# Fitting a minibinder to a Mucilaginibacter PIN domain

A tyrosine on a loop was the landmark of this site, with a hydrophobic patch beside it and acidic residues around the rim. It belonged to the target, a PIN domain-containing protein from Mucilaginibacter, and facing it was a helical minibinder of 94 residues.

The target sequence: MIFDTNILIYLSKYIINPQDIITTNSSISIVTKIEALGFGFKDPEEHSLLSAICNELKIISLSDHIAEETIRLRTKYKIKLPDAIIYATSVVEGLPLLTNNIADFKQLDGKVKLINPFST

The starting binder: SIIERIKKLIRVLIRFLKGKEAGRYLYEIVQRLKRSEDLRKEFREFFKEVEEEYREAKRRVEEGKATEEDKEEYGILRIAVIFLGLIAVRLKEQ

Structure prediction before any mutation:
């Protein structure tokens, strides 16, 4: 399962219990790691917590295949680059996407199962 | 008091998190827990207590009348509950 950036933030605030969603197959795009850890933190503990969470996840690099899929999505749909990369990663890996923001992805080509952690 | 024990533990953990040793410390804790059902039971009970303390501390801060001590306690408990959660994840992987 691929997590989006907001899912990492929810984990870092214990809004989502890590035990409920993190498995051996839990993954993020390298872009998600960059966004989460590249933020200018006032508190170094917050950076360390997010880094510890990322270390429990498989990090998926931006391969040529994912880049090509990202380009395809960006030509067909009006979608922000980080979101396009995350969705393309889910397409190429054949994994569901865990996101609180279904609306951002529902308009796309329907190749990815979208899961909201807060819905039944 | 369990809160004072949590504060001590967290000061140690923060030091290791900054020093690149966090992964080793986490690994050693998990290995000890895997060897003993009694330790796993104590861990689960302790984790439950920390979760309850965290929720209470969060509520106090969200009410808008939190003292500086309330905010400090909330921050300590947030680190503790996340760290214990990551230990629990690793226990489920095996």
């Amino acid at each position: 399962m691929i997590f989006d950036t907001n899912i990492l933030i929810y984990l870092s605030k214990y809004i989502i219990n890590p035990q409920d969603i993190i498995t051996t197959n839990s993954s993020i795009s390298i872009v998600t790691k960059i966004e989460a850890l590249g933020f200018g933190f006032k508190d170094p503990e917050e950076h360390s917590l997010l880094s510890a969470i990322c270390n429990e996840l498989k990090i998926i690099s931006l391969s040529d295949h994912i880049a090509e899929e990202t380009i395809r999505l960006r030509t067909k749909y009006k979608i922000k680059l980080p979101d396009a990369i995350i969705y393309a990663t889910s397409v190429v890996e054949g994994l569901p996407l865990l996101t609180n923001n279904i609306a951002d992805f529902k308009q796309l080509d329907g190749k990815v199962k979208l899961i909201n952690p807060f819905s039944t | 008091s369990i809160i004072e024990r949590i504060k001590k533990l967290i000061r140690v953990l923060i030091r290791f998190l900054k020093g690149k040793e966090a992964g080793r410390y986490l690994y050693e804790i998990v290995q000890r827990l895997k060897r003993s059902e009694d330790l796993r039971k104590e861990f689960r009970e302790f984790f439950k207590e920390v979760e309850e303390e965290y929720r209470e501390a969060k509520r106090r801060v969200e009410e808008g009348k939190a003292t500086e001590e309330d905010k400090e306690e909330y921050g300590i408990l947030r680190i503790a509950v996340i760290f214990l959660g990551l230990i629990a994840v690793r226990l489920k992987e095996q």

All the structures and effects on binding here came from computational prediction, and none from a laboratory measurement. Mutations were always in the binder, and each mutant was built on and compared with the best design so far, which we will call the baseline.

## The inner face of helix 4

We begin with L86V, in binder helix 4, where the leucine rested against target A52. Judged against the baseline, this mutant's predicted hold was far looser, and it could not be placed reliably on the target. Valine is shorter and less suited to a helix, and either property may have mattered.

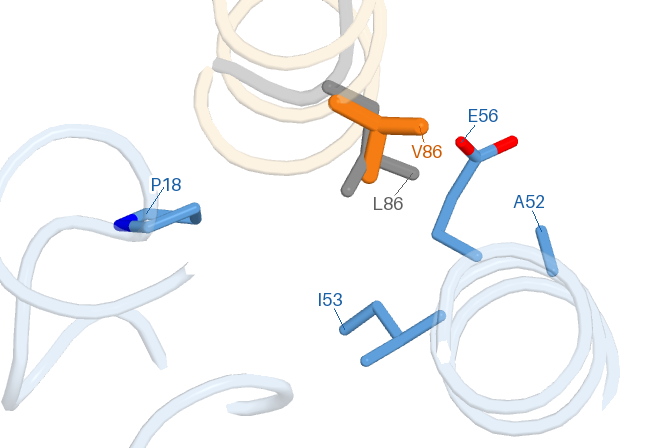
L86V near target P18, A52, I53 and E56, with the old side chain gray, the new one orange and target residues blue. Each close-up shows one of several predicted models, with close polar atoms joined by dashes; a bond that most other predictions lack is treated as absent in the text.

V89E, a turn farther along, replaced a valine that lay against target P18 and I22. What it did to modelled binding was weaken it severely, leaving no dependable pose. The likely cost was pushing a charge against nonpolar side chains.

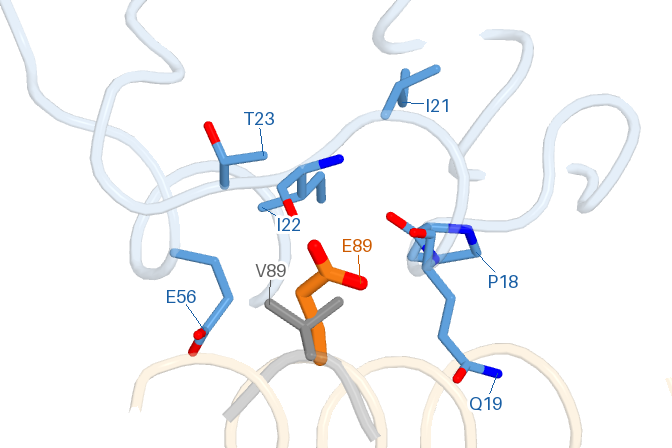
V89E overlaid on the earlier pose, near target P18, Q19, I22 and E56.

Next came I82V+V89I. Binder I82 touched target S12, Y14, L49 and I53, while V89 met target P18 and I22. The computed outcome was essentially no change, so the baseline stayed. Both new residues kept those partners and I89 added target Q19, while binder F47 and I79 lost some packing. Similar hydrophobic shapes seemed acceptable here.

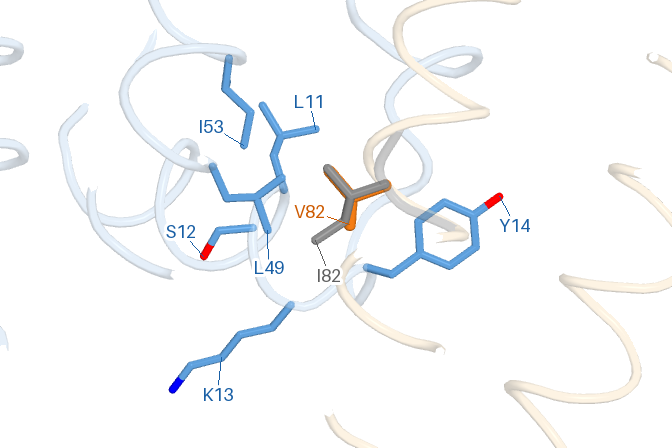
I82V among target S12, Y14, L49 and I53.

I14V+R90S altered a helix 1 isoleucine touching target E45 and a helix 4 arginine salt-bridged to target E56. The pair sharply decreased predicted affinity, and no convincing complex formed. Losing the salt bridge was a plausible cause, though neither mutation was tested alone.

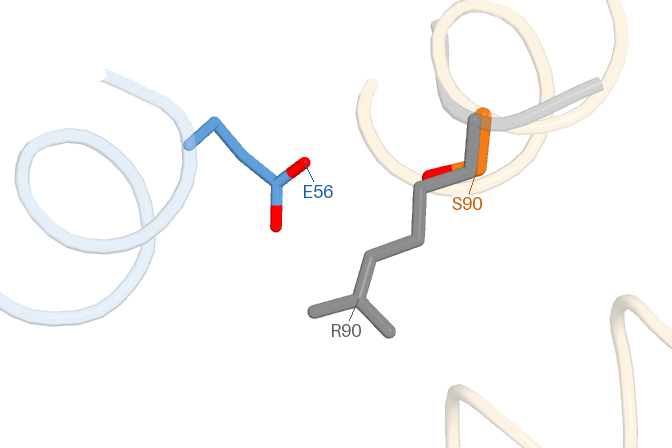
R90S overlaid on the earlier pose, beside target E56.

G85S gave a side chain to a helix 4 glycine that only grazed target P18 and Q19. Adding it was expected to make binding tighter, and this mutant became the baseline. S85 settled against target P18, although binder F47 and E51 stopped packing against target Y14. Serine may have filled a small gap or steadied the helix.

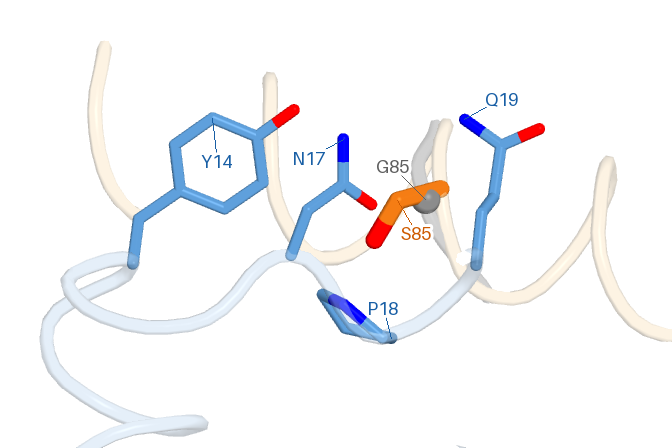
G85S near target Y14, N17, P18 and Q19.

## Helix 2 and the loop before it

G23S changed a helix 2 glycine with no lasting target contact. The mutant's modelled hold was neither firmer nor looser, and it was set aside. The serine just brushed target N55, probably too lightly to matter.

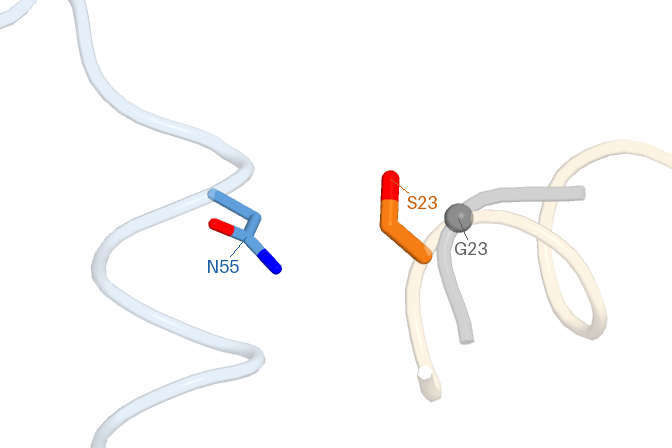
G23S beside target N55.

L17G removed a loop side chain that leaned on target S48. Its predicted effect was to strengthen binding, and it was carried forward. G17 only skimmed target S48 and S51, but binder L13 now reached target S48 and L49, and binder F16 reached target A52. A smaller, more flexible residue may have let its neighbors move in.

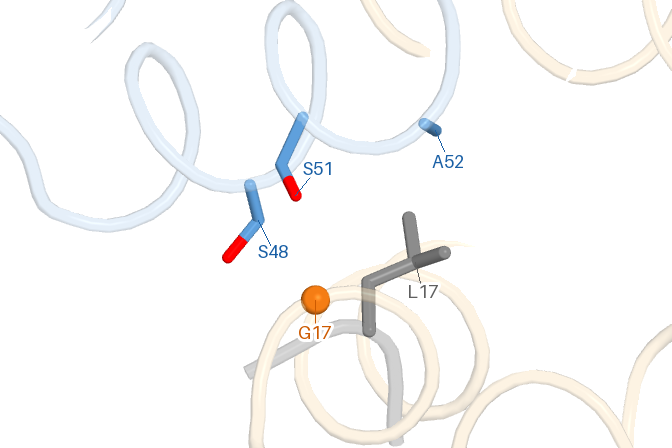
L17G near target S48, S51 and A52.

## Helix 4 at the acidic rim

R78Q replaced an arginine that made a salt bridge with target E46, hydrogen-bonded to the backbone of target S12 and lay against target K13. The computed outcome was a decline, so the arginine stayed. Q78 touched target K13 and bonded to its backbone, but the salt bridge was gone, which probably explained the cost. Packing also shifted from binder L13 and F16 to F83.

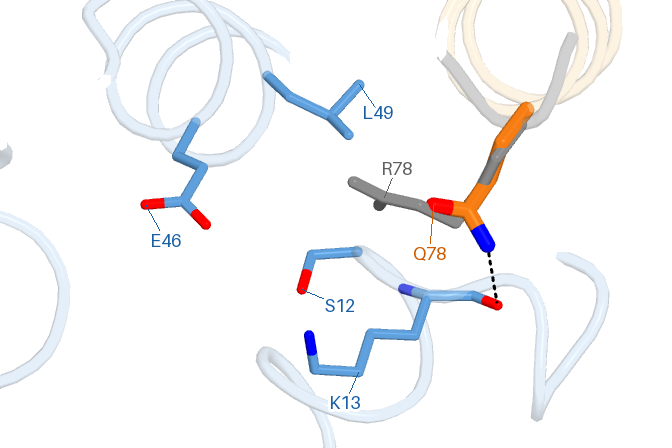
R78Q with target S12, K13, E46 and L49.

In I79K+I82V, the first isoleucine had touched target E45, and the second target S12, K13, Y14, L49 and I53. Together the mutations increased predicted affinity, and both entered the baseline. K79 formed salt bridges with target D43 and E45, while V82 kept target Y14, L49 and I53. The backbone of binder G17 hydrogen-bonded to target S48, and binder F83 took over target L49 and A52 as L13 and F16 withdrew. Charge pairing was an attractive explanation, but the lysine was never tried alone.

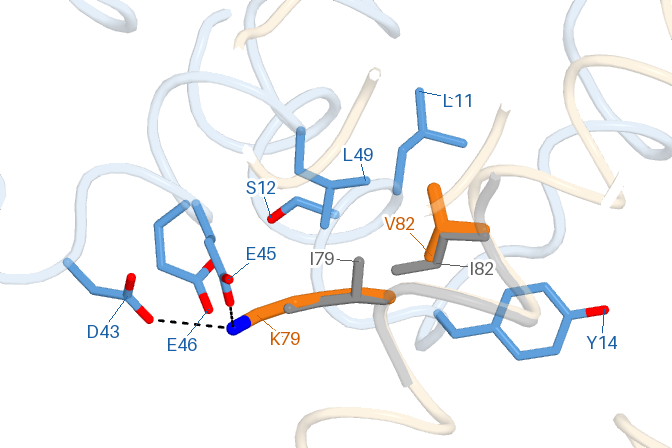
I79K+I82V with target Y14, D43, E45, E46 and L49.

## The flanking helices

G23S was tried on this newer baseline, where the glycine still had no regular partner. Adding it was predicted to make binding no different, and it was not kept. The serine found no regular partner either, suggesting that this position lay outside the interface.

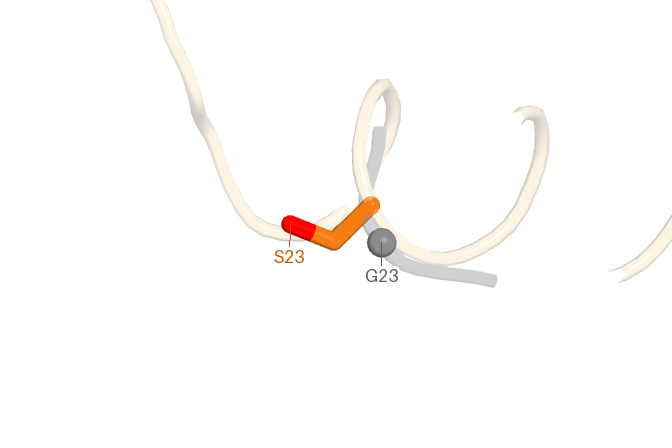
G23S, with no target residue near enough to draw.

G23S+Y54H changed that same unengaged glycine and a helix 3 tyrosine resting on target Y14. Against the baseline, the computed grip was about equal, and neither mutation was retained. S23 stayed clear and H54 still met target Y14, so one ring apparently could stand in for another.

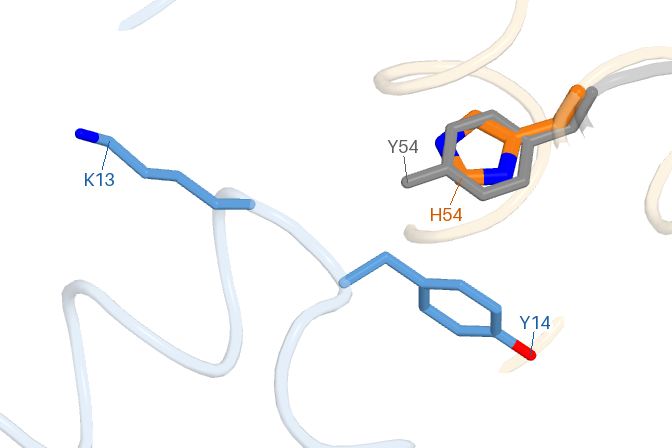
Y54H beside target K13 and Y14.

## Helix 4 across the hydrophobic patch

L86D+R90S replaced a leucine that by now touched target P18, A52, I53 and E56, plus the arginine paired with E56. What this did to predicted binding was weaken it drastically, with no trustworthy pose. Trading a hydrophobic residue for an acid near target E56, while removing a positive charge, plausibly spoiled both packing and electrostatics.

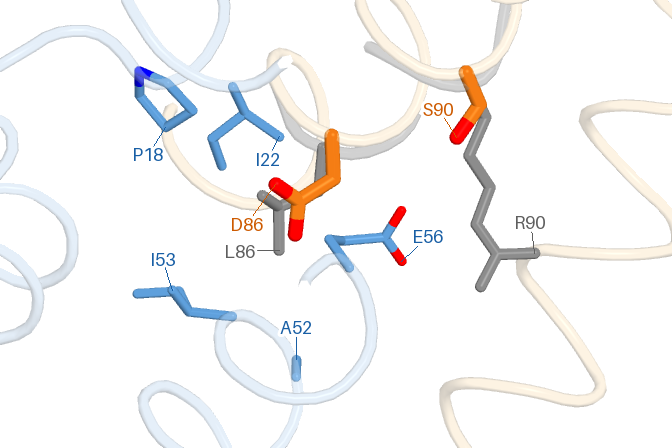
L86D+R90S overlaid on the earlier pose, near target P18, A52, I53 and E56.

V81A trimmed a valine lying against target Y14. The modelled outcome was no real change, and the baseline stood. Alanine still reached the tyrosine, so the extra bulk seemed dispensable.

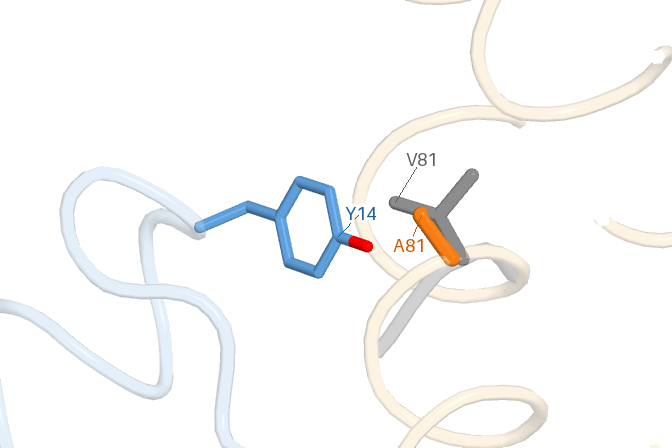
V81A beside target Y14.

V82R+S85F changed the valine nestled against target Y14, L49 and I53 and the serine on target P18. The pair greatly decreased computed affinity, and the binder's placement became uncertain. A charge on the hydrophobic patch, a large ring in a tight space, or both could have been responsible.

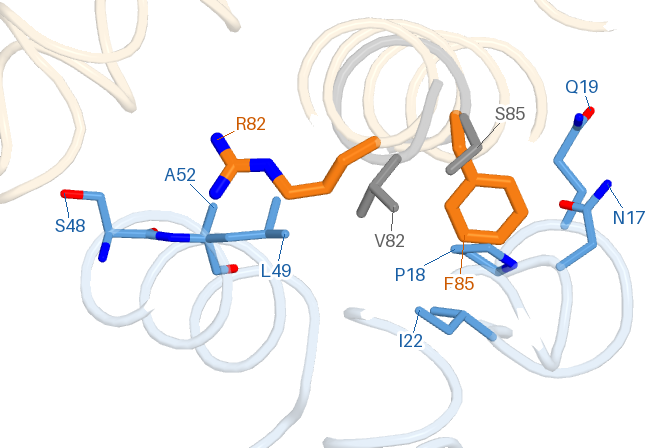
V82R+S85F overlaid on the earlier pose, near target P18, Q19, L49 and A52.

V89I was then made alone, at a valine touching target P18, Q19 and I22. Adding it was expected to leave binding much the same, and valine stayed. Isoleucine kept the same partners, while binder L86 lost touch with target P18. There appeared to be room for an extra carbon, but no reward.

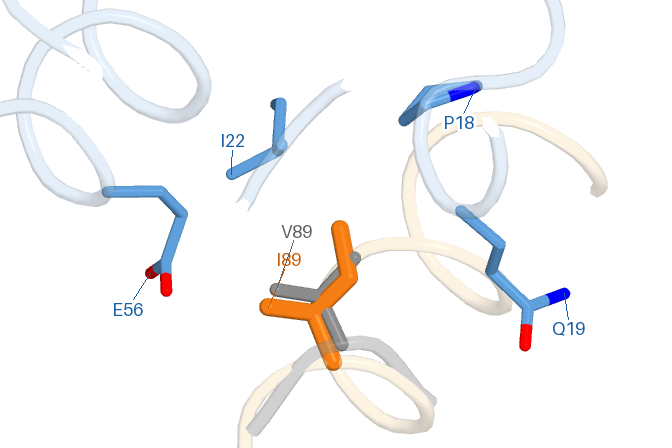
V89I with target P18, Q19, I22 and E56.

V82E+S85I returned to the valine on target Y14, L49 and I53 and the serine on target P18. Compared with the baseline, its predicted hold was far looser, and no clear binding arrangement emerged. Burying an acid or crowding the proline might each have done the damage.

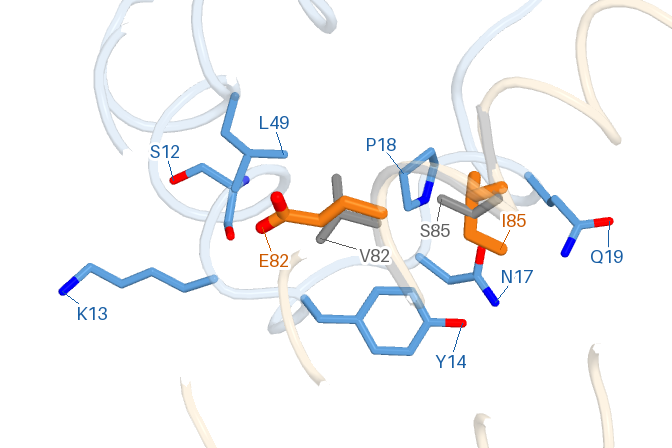
V82E+S85I overlaid on the earlier pose, near target Y14, P18, Q19 and L49.

V82D+R90E put acids in place of that same valine and the arginine bridged to target E56. The effect on modelled binding was to weaken it greatly, leaving the pose unresolved. Aspartate presumably suited the nonpolar patch poorly, and E90 would have faced a like charge, but their shares could not be separated.

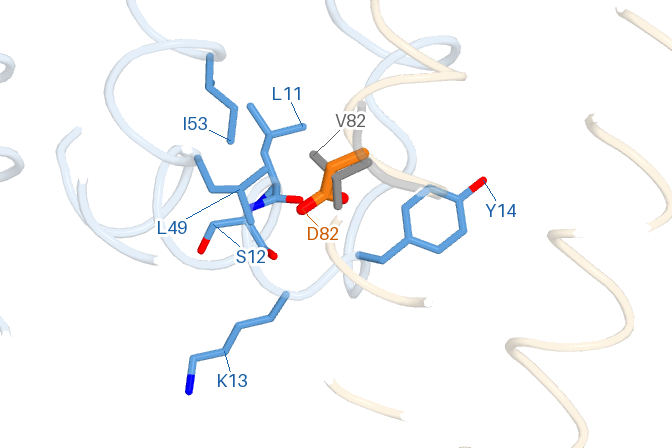
V82D overlaid on the earlier pose, among target S12, Y14, L49 and I53.

L13K+S85E changed a helix 1 leucine now only brushing target S48, and the serine against target P18. The predicted outcome was a steep decline, without a credible pose, and the baseline was kept. Glutamate may have been too large and charged for its spot, or lysine may have disturbed the binder's own packing.

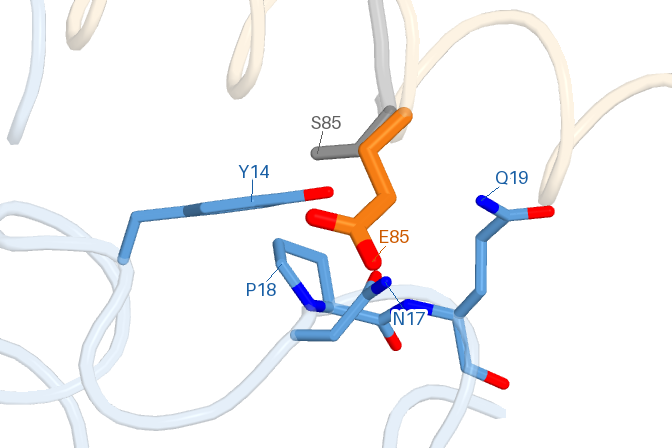
S85E overlaid on the earlier pose, near target Y14, N17, P18 and Q19.

## The whole interface

The best design overall carried L17G+I79K+I82V+G85S. It was predicted to bind far better than the starting binder, with a confidently modelled interface.

Its sequence: SIIERIKKLIRVLIRFGKGKEAGRYLYEIVQRLKRSEDLRKEFREFFKEVEEEYREAKRRVEEGKATEEDKEEYGILRKAVVFLSLIAVRLKEQ

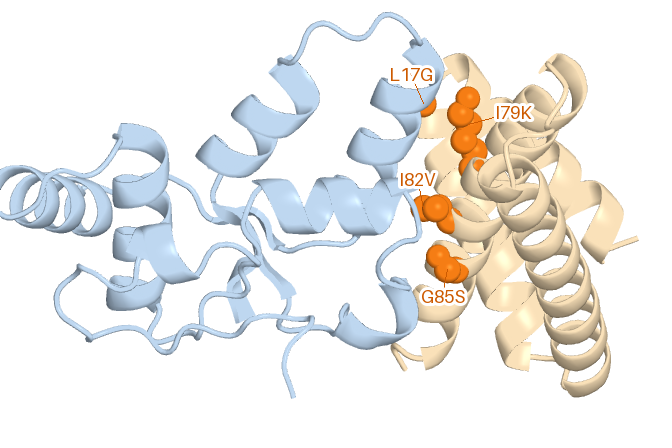
The final complex, with the target pale blue, the binder pale orange and side chains that differ from the start as orange spheres.

So what did this target want? The predictions favored a helix with a nonpolar center and matching charges at either end. In the center, that meant valine or isoleucine at binder position 82 against target Y14, L49 and I53, leucine at 86 over target A52, and valine or isoleucine at 89 against target P18 and I22. At the ends, binder R78 paired with target E46, K79 with target D43 and E45, and R90 with target E56, though only R78 was tested by itself.

Small residues were favored at two binder positions: serine over glycine at 85, and glycine over leucine at 17. Positions 23, 54 and 81 tolerated the substitutions tried. The predictions argued against shortening binder L86 to valine, putting an acid at 89 or exchanging R78 for glutamine. On the less direct evidence of paired mutations, they also favored keeping R90, avoiding charges at 82 and 86, and keeping bulky or charged side chains away from 85.